Interviewer: This site mixes exposed hydrophobic side chains with charged groups and loop backbone, so a binder has to cover the greasy parts while satisfying the polar ones. The target is the ATP synthase epsilon chain from Mollicutes, and the binder is an antibody Fv, numbered sequentially along each chain.

Target sequence: MSIKLKIVTPNGIFIDSKEVEIINVKTIDGDMGILKNMAPFTTALKISQLNFRTNTKTTYLHINGGIMEVTQQECKIITEGLNLVDQHGNILSTPDKFE

Starting design: VH: EVQLVESGGGLIQPGGSLRLSCAASGLKFDKEAMSWVRQAPGKGLEWVSVIFVDGQADYADSVKGRFTISRDNSKNTLYLQMNSLRAEDTAVYYCARLIGWFSSWGQGTLVTVSS VL: DIQMTQSPSSLSASVGDRVTITCQASQDIDDWLNWYQQKPGKAPKLLIYDADILQTGVPSRFSGSGSGTDFTFTISSLQPEDIATYYCQQGDRLPYTFGQGTRLEIK

Predicted complex (target, then binder):
Amino acid sequence: MSIKLKIVTPNGIFIDSKEVEIINVKTIDGDMGILKNMAPFTTALKISQLNFRTNTKTTYLHINGGIMEVTQQECKIITEGLNLVDQHGNILSTPDKFE
Amino acid sequence: EVQLVESGGGLIQPGGSLRLSCAASGLKFDKEAMSWVRQAPGKGLEWVSVIFVDGQADYADSVKGRFTISRDNSKNTLYLQMNSLRAEDTAVYYCARLIGWFSSWGQGTLVTVSS
Amino acid sequence: DIQMTQSPSSLSASVGDRVTITCQASQDIDDWLNWYQQKPGKAPKLLIYDADILQTGVPSRFSGSGSGTDFTFTISSLQPEDIATYYCQQGDRLPYTFGQGTRLEIK
């Protein structure tokens, strides 16, 4: 079961439409796991780590805050910046696009 | 295409010092964590050090206190300052991008520590 | 530190054979495992990253599988140019560590 993830930065679209199983985020209203078919809502994200899981792979990002808009089929995040990190928070890369 | 070119290797006596350089091109150098990996003649690969995008660094225990990794983002160059060299530091030293979405290796530079 | 143990240490096979190399991590590394090929006198070359993702430009006869602690690297039909030493490497936590290598030869 998957939801489409879109992440936008000032450098453009980091992720356009990626099927993910779950997105774990830290919001101003608390920590959340975003799944398909949730009731629509919008919230602000903390400057924090998030992760998303695709099949057996978990990807970790540190984001510089942002706005998250969730619909039943899509999670859209607009952030001022991000870094690709490992699970320990070491900054591996600062990419323009998810590859 | 990504290119990593090491230089600065050579023959040195025990206790001596060398500084290795790695010239990088074809990547956004200041946006990538970079590593040094070494390989003693006829032996396997050993990770030596990493410098992350924010400048934090770490080292293998075998070189901690003797080696210092650094980078100059204006010159797209990675460095390894090697002090108090020992015979067991004899190896080909590779500049590498090990972690992230794309791995890249230089051709290596040989360091020989011998009397 | 996470120890990476490869099996076998060396292997001899014929052109066209299926070759399997295993790698075992001493702790769970999820899928943070890479496979490298190193030909004599050359730098290592990444073949597979994140356990099972084939790097761009790598022939489809190469594949990887596994997660957690047990990983497998396979060459489906061995070619003469596949003579090399193969290394696994974990990138889950510092210090990054490599397996001891598997030397592959053609009979």
């Amino acid at each position: 079961m998957s939801i489409k993830l879109k992440i936008v930065t000032p450098n453009g679209i980091f992720i356009d439409s990626k099927e993910v199983e779950i997105i774990n985020v830290k919001t101003i209203d608390g920590d959340m796991g975003i799944l398909k078919n949730m009731a629509p809502f919008t919230t602000a994200l903390k400057i924090s780590q998030l992760n998303f899981r695709t099949n057996t792979k978990t990807t970790y990002l540190h984001i510089n805050g942002g706005i998250m808009e969730v619909t039943q089929q899509e999670c859209k995040i607009i952030t001022e910046g991000l870094n690709l990190v490992d699970q320990h928070g070491n900054i591996l890369s600062t990419p323009d696009k998810f590859e | 295409e990504v290119q990593l070119v090491e230089s600065g290797g050579g023959l040195i006596q025990p206790g001596g010092s060398l500084r290795l350089s790695c010239a990088a091109s074809g990547l956004k150098f200041d946006k990538e964590a970079m590593s040094w990996v070494r390989q003693a003649p006829g032996k396997g690969l050993e990770w030596v050090s990493v410098i992350f995008v924010d400048g934090q660094a770490d080292y293998a225990d075998s070189v901690k206190g003797r080696f210092t990794i650094s980078r100059d983002n204006s010159k797209n160059t990675l460095y390894l300052q090697m002090n108090s060299l020992r015979a067991e530091d004899t190896a080909v030293y590779y500049c590498a991008r090990l972690i992230g979405w794309f791995s890249s290796w230089g051709q290596g530079t040989l360091v020989t520590v011998s009397s | 530190d996470i120890q990476m143990t490869q099996s076998p240490s060396s292997l001899s096979a014929s052109v066209g054979d299926r070759v399997t190399i295993t790698c075992q991590a001493s702790q769970d590394i999820d899928d943070w495992l890479n496979w490298y090929q190193q030909k004599p006198g050359k730098a290592p070359k990444l073949l597979i990253y994140d356990a099972d993702i084939l790097q761009t430009g790598v022939p489809s006869r190469f594949s990887g599988s596994g997660s957690g602690t047990d990983f497998t690297f396979t060459i489906s039909s061995l070619q003469p140019e596949d003579i090399a030493t193969y290394y696994c490497q974990q990138g889950d936590r510092l210090p990054y560590t490599f397996g001891q290598g598997t030397r592959l030869e053609i009979k």

How do the two meet?

Designer: Every structure and outcome here is a prediction, and none rests on a binding measurement. VH follows a target loop, with Val53, Ala33 and Lys31 making backbone hydrogen bonds to Ile91, Leu92 and Thr94, respectively. VL reaches the target's Lys57, Tyr60 and Asp86 through His88.

Interviewer: The first trial combines VH V53N, G100L and W101D. What happens?

Designer: The modelled interface deteriorates sharply, and the antibody has no reliable placement. In the parent sequence, VH Val53 rests against the target's Ile91 and Ser93, VH Trp101 covers Leu84, Phe98 and Glu99, and VH Gly100 has no regular partner. Making two hydrophobic side chains polar while enlarging a glycine could disrupt the fit in several ways, so no single substitution takes the blame.

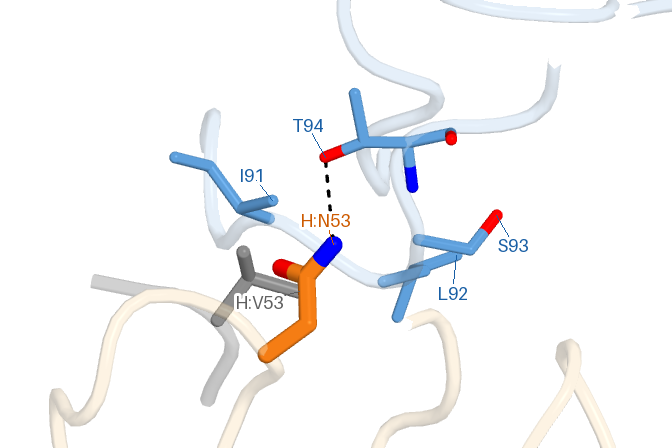
VH V53N near target Ile91 through Thr94, with the old side chain gray, the new one orange and target residues blue. Only one of the repeated predictions is pictured each time, with dashes for its possible hydrogen bonds; the text counts only contacts that most of the models share.

Interviewer: What about VH F52W, Q56K and L98F together?

Designer: They are expected to help, and all three enter the parent sequence. In CDR-H2, Trp52 keeps phenylalanine's contact with the target's Asn90 and Leu92, though not Ile91. In CDR-H3, Phe98 reaches Leu92, which Leu98 does not steadily do. Neither residue at VH 56 engages the target. Meanwhile, VH Lys31 and Glu32 lose their hydrogen bonds to Ser93, and VH Ile99 slips off Leu92. Aromatic cover for that leucine may outweigh the losses, but the credit belongs to the group.

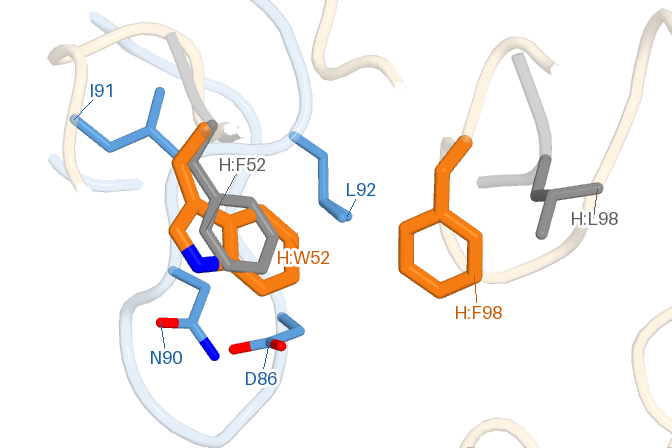
VH F52W and L98F with target Asp86, Asn90, Ile91 and Leu92.

Interviewer: And VL D92N, in CDR-L3?

Designer: The modelled interface holds level, so aspartate stays. Asparagine retains the hydrogen bond to the backbone of the target's His88 but gives up those to Gln87. Neither the charge nor the Gln87 bonds appear decisive.

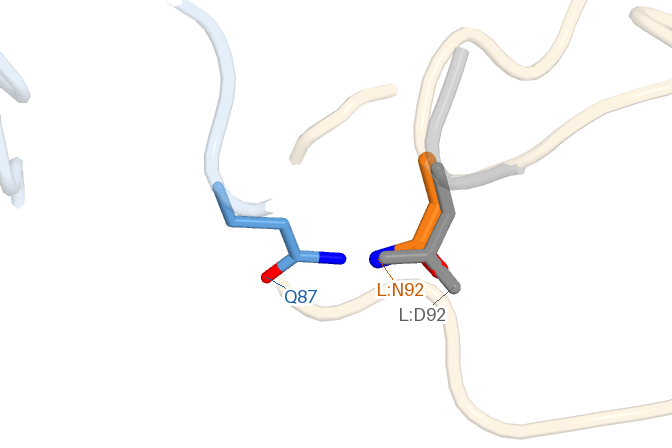
VL D92N beside target Gln87.

Interviewer: What does VH W52S do?

Designer: It is expected to hurt badly, leaving no dependable model of the complex. Tryptophan lays a broad ring against the target's Asn90 and Leu92, and serine is far too small to replace that surface. Since phenylalanine also supports a docked complex, I infer that this position needs a large hydrophobic face.

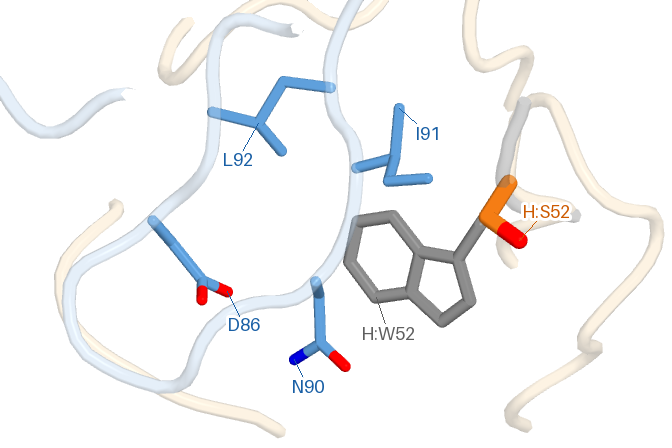
VH W52S with target Asp86, Asn90, Ile91 and Leu92.

Interviewer: How does VL W32Y fare in CDR-L1?

Designer: The modelled interface improves, and tyrosine is carried forward. Trp32 lies against the target's Tyr60, whereas Tyr32 settles against Gln87. A smaller ring with a hydroxyl may suit this polar loop, although the switch of partners alone does not explain the gain.

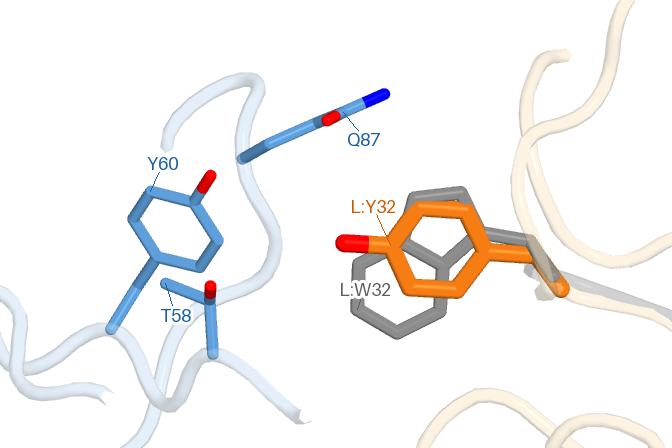
VL W32Y among target Thr58, Tyr60 and Gln87.

Interviewer: And VL I53L, in CDR-L2?

Designer: No real change is expected, and isoleucine remains. Both isomers touch the target's Lys57. Lysine has a long hydrocarbon stem beneath its charge, and either shape seems able to lean on it.

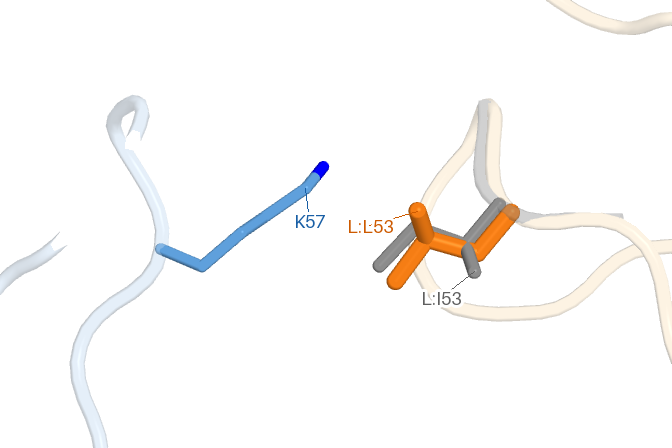
VL I53L beside target Lys57.

Interviewer: The next trial joins VH K28T, F98L and G100I.

Designer: That combination is expected to hurt and is dropped. Threonine cannot maintain the salt bridge from VH Lys28, in CDR-H1, to the target's Asp96. VH Leu98 still meets Leu92, with a smaller side chain, while VH Ile100 finds no steady partner where glycine grazes Leu92. VL Asp92 gains a hydrogen bond to the backbone of Gln87, evidently without compensating. Any of the three substitutions could contribute.

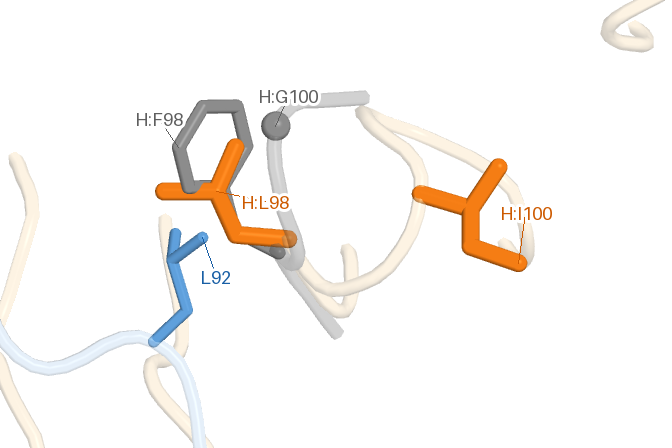
VH F98L and G100I around target Leu92.

Interviewer: What follows from VL D31Y, in CDR-L1?

Designer: It is expected to help, and it joins the parent sequence. Asp31 forms a salt bridge with the target's Lys57 at this stage. Tyrosine instead lies along that lysine and hydrogen-bonds to the backbone of Thr58. VL Asp50 also comes to rest against Lys57, and VL Asp92 gains a bond to the Gln87 backbone. An exposed salt bridge competes with water, so a ring that both covers surface and makes a hydrogen bond may be worth more.

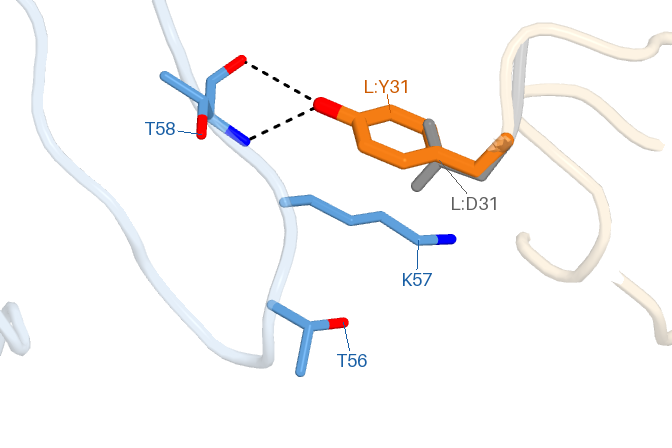
VL D31Y with target Thr56, Lys57 and Thr58.

Interviewer: What about VH G100F on its own?

Designer: The modelled interface deteriorates. Phenylalanine presses against the target's Leu92, which glycine only brushes, so the contacts do not account for the loss. Perhaps CDR-H3 needs glycine's backbone freedom, or the ring crowds its neighbours.

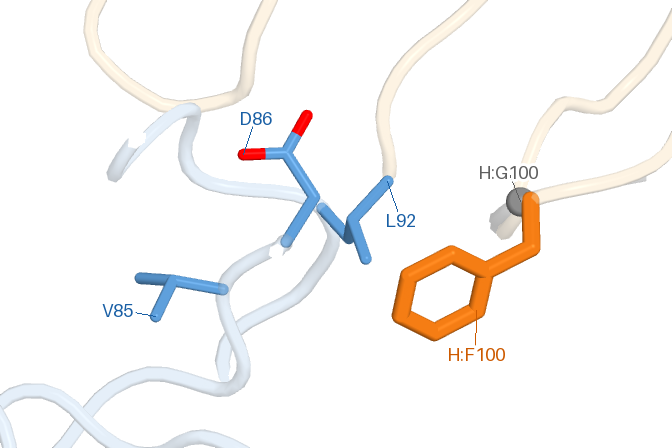
VH G100F near target Val85, Asp86 and Leu92.

Interviewer: And VH G100Y?

Designer: This too is expected to hurt, so glycine stays. Tyrosine contacts the target's Asp86 and Leu92 and hydrogen-bonds to the backbone of Val85. Both rings add contacts yet lose to glycine, which suggests that a bulky residue here costs more in fit than it recovers.

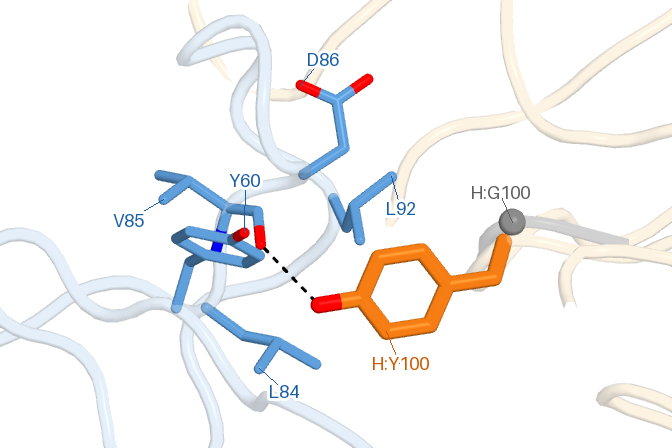
VH G100Y with target Tyr60, Leu84, Val85, Asp86 and Leu92.

Interviewer: How about VL R93K, in CDR-L3?

Designer: The modelled interface is essentially unchanged, and arginine is kept. Either side chain only skims the target's His88. The substitution preserves the charge at the fringe of the site, where little seems to be at stake.

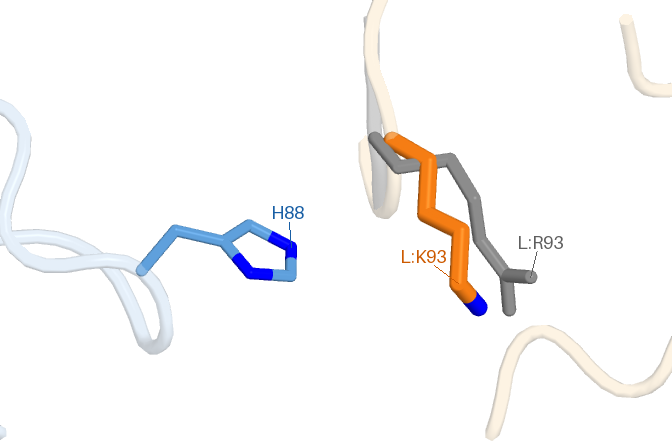
VL R93K beside target His88.

Interviewer: What comes of VH K28T and E32Q with VL Y31D?

Designer: Together they are expected to hurt, so the parent sequence stands. The salt bridge to the target's Asp96 disappears again. VL Asp31 recovers its bridge to Lys57 but forfeits tyrosine's ring contact and its bond to Thr58. VH Gln32, like glutamate, has only glancing contact with Leu92 and Ser93. Reversing a helpful substitution probably contributes, while the cost of K28T remains unseparated.

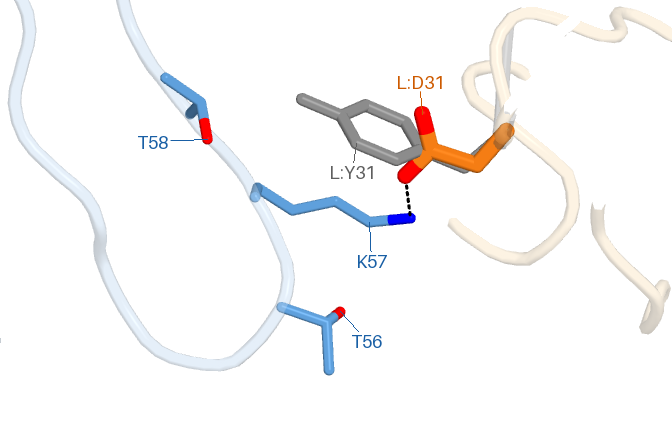
VL Y31D with target Thr56, Lys57 and Thr58.

Interviewer: And VH D58E, in CDR-H2?

Designer: It is expected to make little difference and is not adopted. Aspartate just reaches the target's Asn90, and the longer glutamate has no consistent partner. So faint a contact is apparently dispensable.

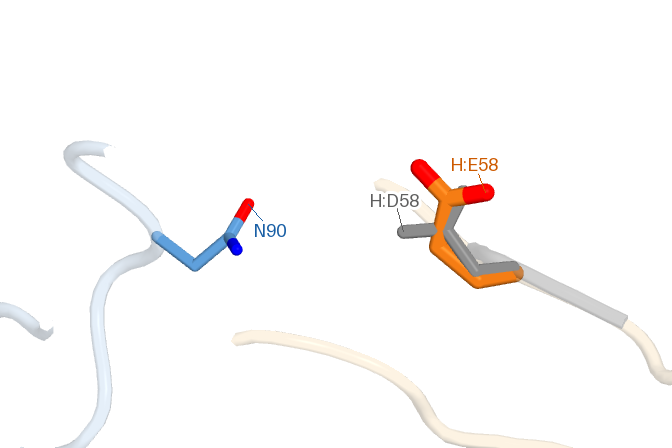
VH D58E near target Asn90.

Interviewer: What does VH A33F do in CDR-H1?

Designer: The modelled interface deteriorates drastically, with no trustworthy docked arrangement. Ala33 sets its methyl group against the target's Leu92 while their backbones hydrogen-bond. That pairing requires a close approach, and a phenyl ring probably holds the chains apart.

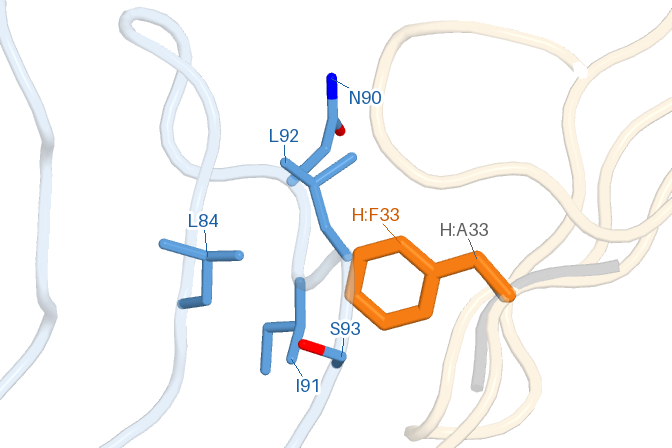
VH A33F laid onto the parent's pose, with target Leu84 and Asn90 through Ser93.

Interviewer: And VH I99L, in CDR-H3?

Designer: The predicted effect is neutral, so isoleucine stays. Ile99 sits against the target's Leu84, while leucine makes only light contact with Leu92 and Ser93. This particular Leu84 contact seems to matter little.

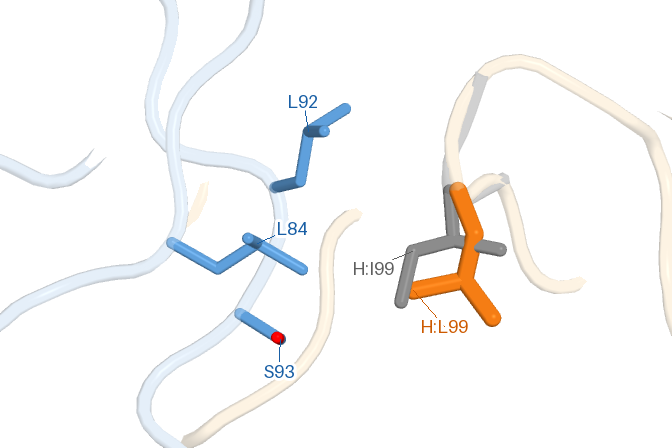
VH I99L with target Leu84, Leu92 and Ser93.

Interviewer: How do VH D54F, VL D52I and VL D92Q fare together?

Designer: The modelled interface deteriorates, and none is retained. VH Phe54 keeps aspartate's contact with the target's Ile91 and adds Thr94, but VH Lys31 loses its side-on contact with that threonine. VL Gln92 preserves the hydrogen bonds to Gln87 and His88. VL Ile52 gives up a salt bridge to Lys57 and merely grazes Thr56. VL Asp50 takes over the bridge, but it and VL Ile53 no longer nestle against the lysine. Loosening around Lys57 is a plausible cause, though no substitution is isolated.

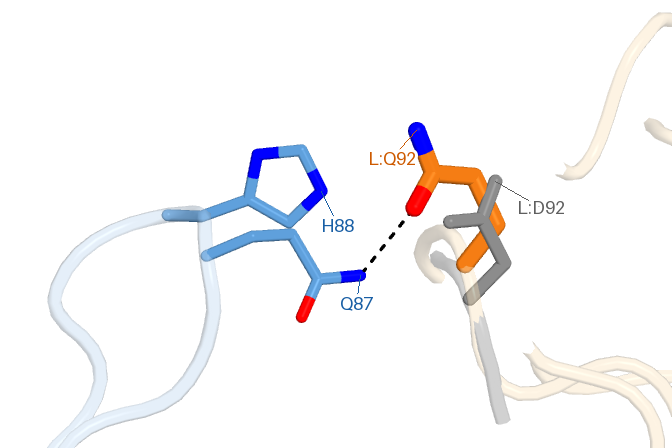
VL D92Q beside target Gln87 and His88.

Interviewer: What about VH E32Q alone?

Designer: It is expected neither to help nor to hurt, and glutamate remains. Both residues lie at the margin of the target's Leu92 and Ser93, so the charge seems unimportant. This suggests that the earlier loss with VH K28T and VL Y31D comes from one or both of those substitutions.

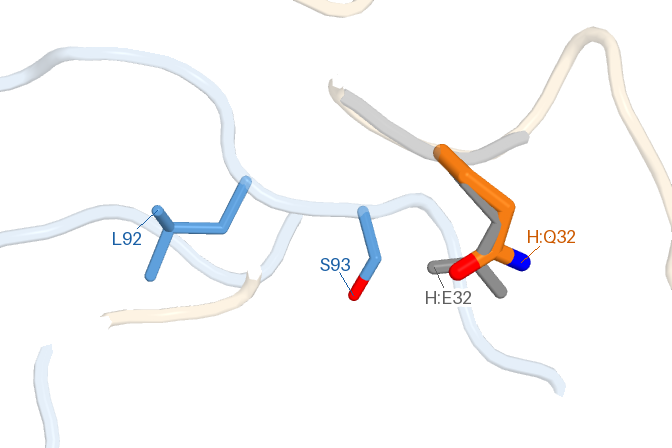
VH E32Q near target Leu92 and Ser93.

Interviewer: Which design comes out best overall?

Designer: The one carrying VH F52W, Q56K and L98F with VL D31Y and W32Y. Its interface is confidently modelled and is predicted to be far better than the starting one.

Final design: VH: EVQLVESGGGLIQPGGSLRLSCAASGLKFDKEAMSWVRQAPGKGLEWVSVIWVDGKADYADSVKGRFTISRDNSKNTLYLQMNSLRAEDTAVYYCARFIGWFSSWGQGTLVTVSS VL: DIQMTQSPSSLSASVGDRVTITCQASQDIDYYLNWYQQKPGKAPKLLIYDADILQTGVPSRFSGSGSGTDFTFTISSLQPEDIATYYCQQGDRLPYTFGQGTRLEIK

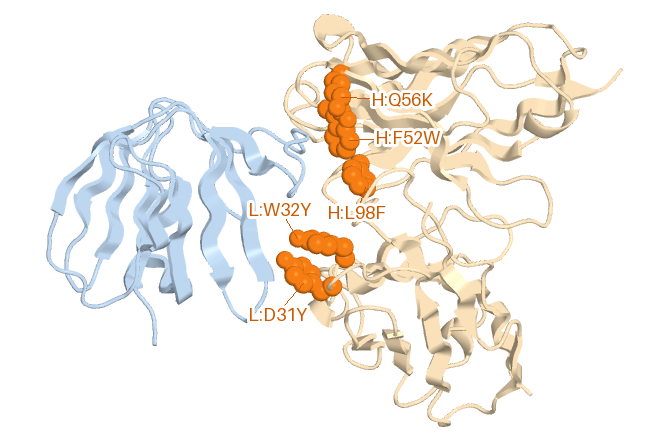
The whole final complex, with the target pale blue, the binder pale orange and side chains that differ from the start as orange spheres.

Interviewer: So what does this target want from a binder?

Designer: The predictions favor close backbone pairing between the target's Ile91, Leu92 and Thr94 and VH Val53, Ala33 and Lys31. Around Leu92, they favor a small residue at VH 33, a large aromatic at VH 52 and glycine at VH 100. VH Phe98 adds cover there, and VH Lys28 pairs with Asp96, though neither is tested alone.

On VL, they favor tyrosine at 31 for the target's Lys57 and Thr58, and tyrosine at 32 against Gln87. VL Asp50, Asp52 and an aliphatic residue at 53 surround the lysine, while a hydrogen-bonding side chain at VL 92 meets the Gln87 and His88 loop. Conservative changes at VH 32, 58 and 99 or VL 93 offer little. The things to avoid are shrinking VH 52 to serine and putting rings at VH 33 or 100, even where a ring adds contacts.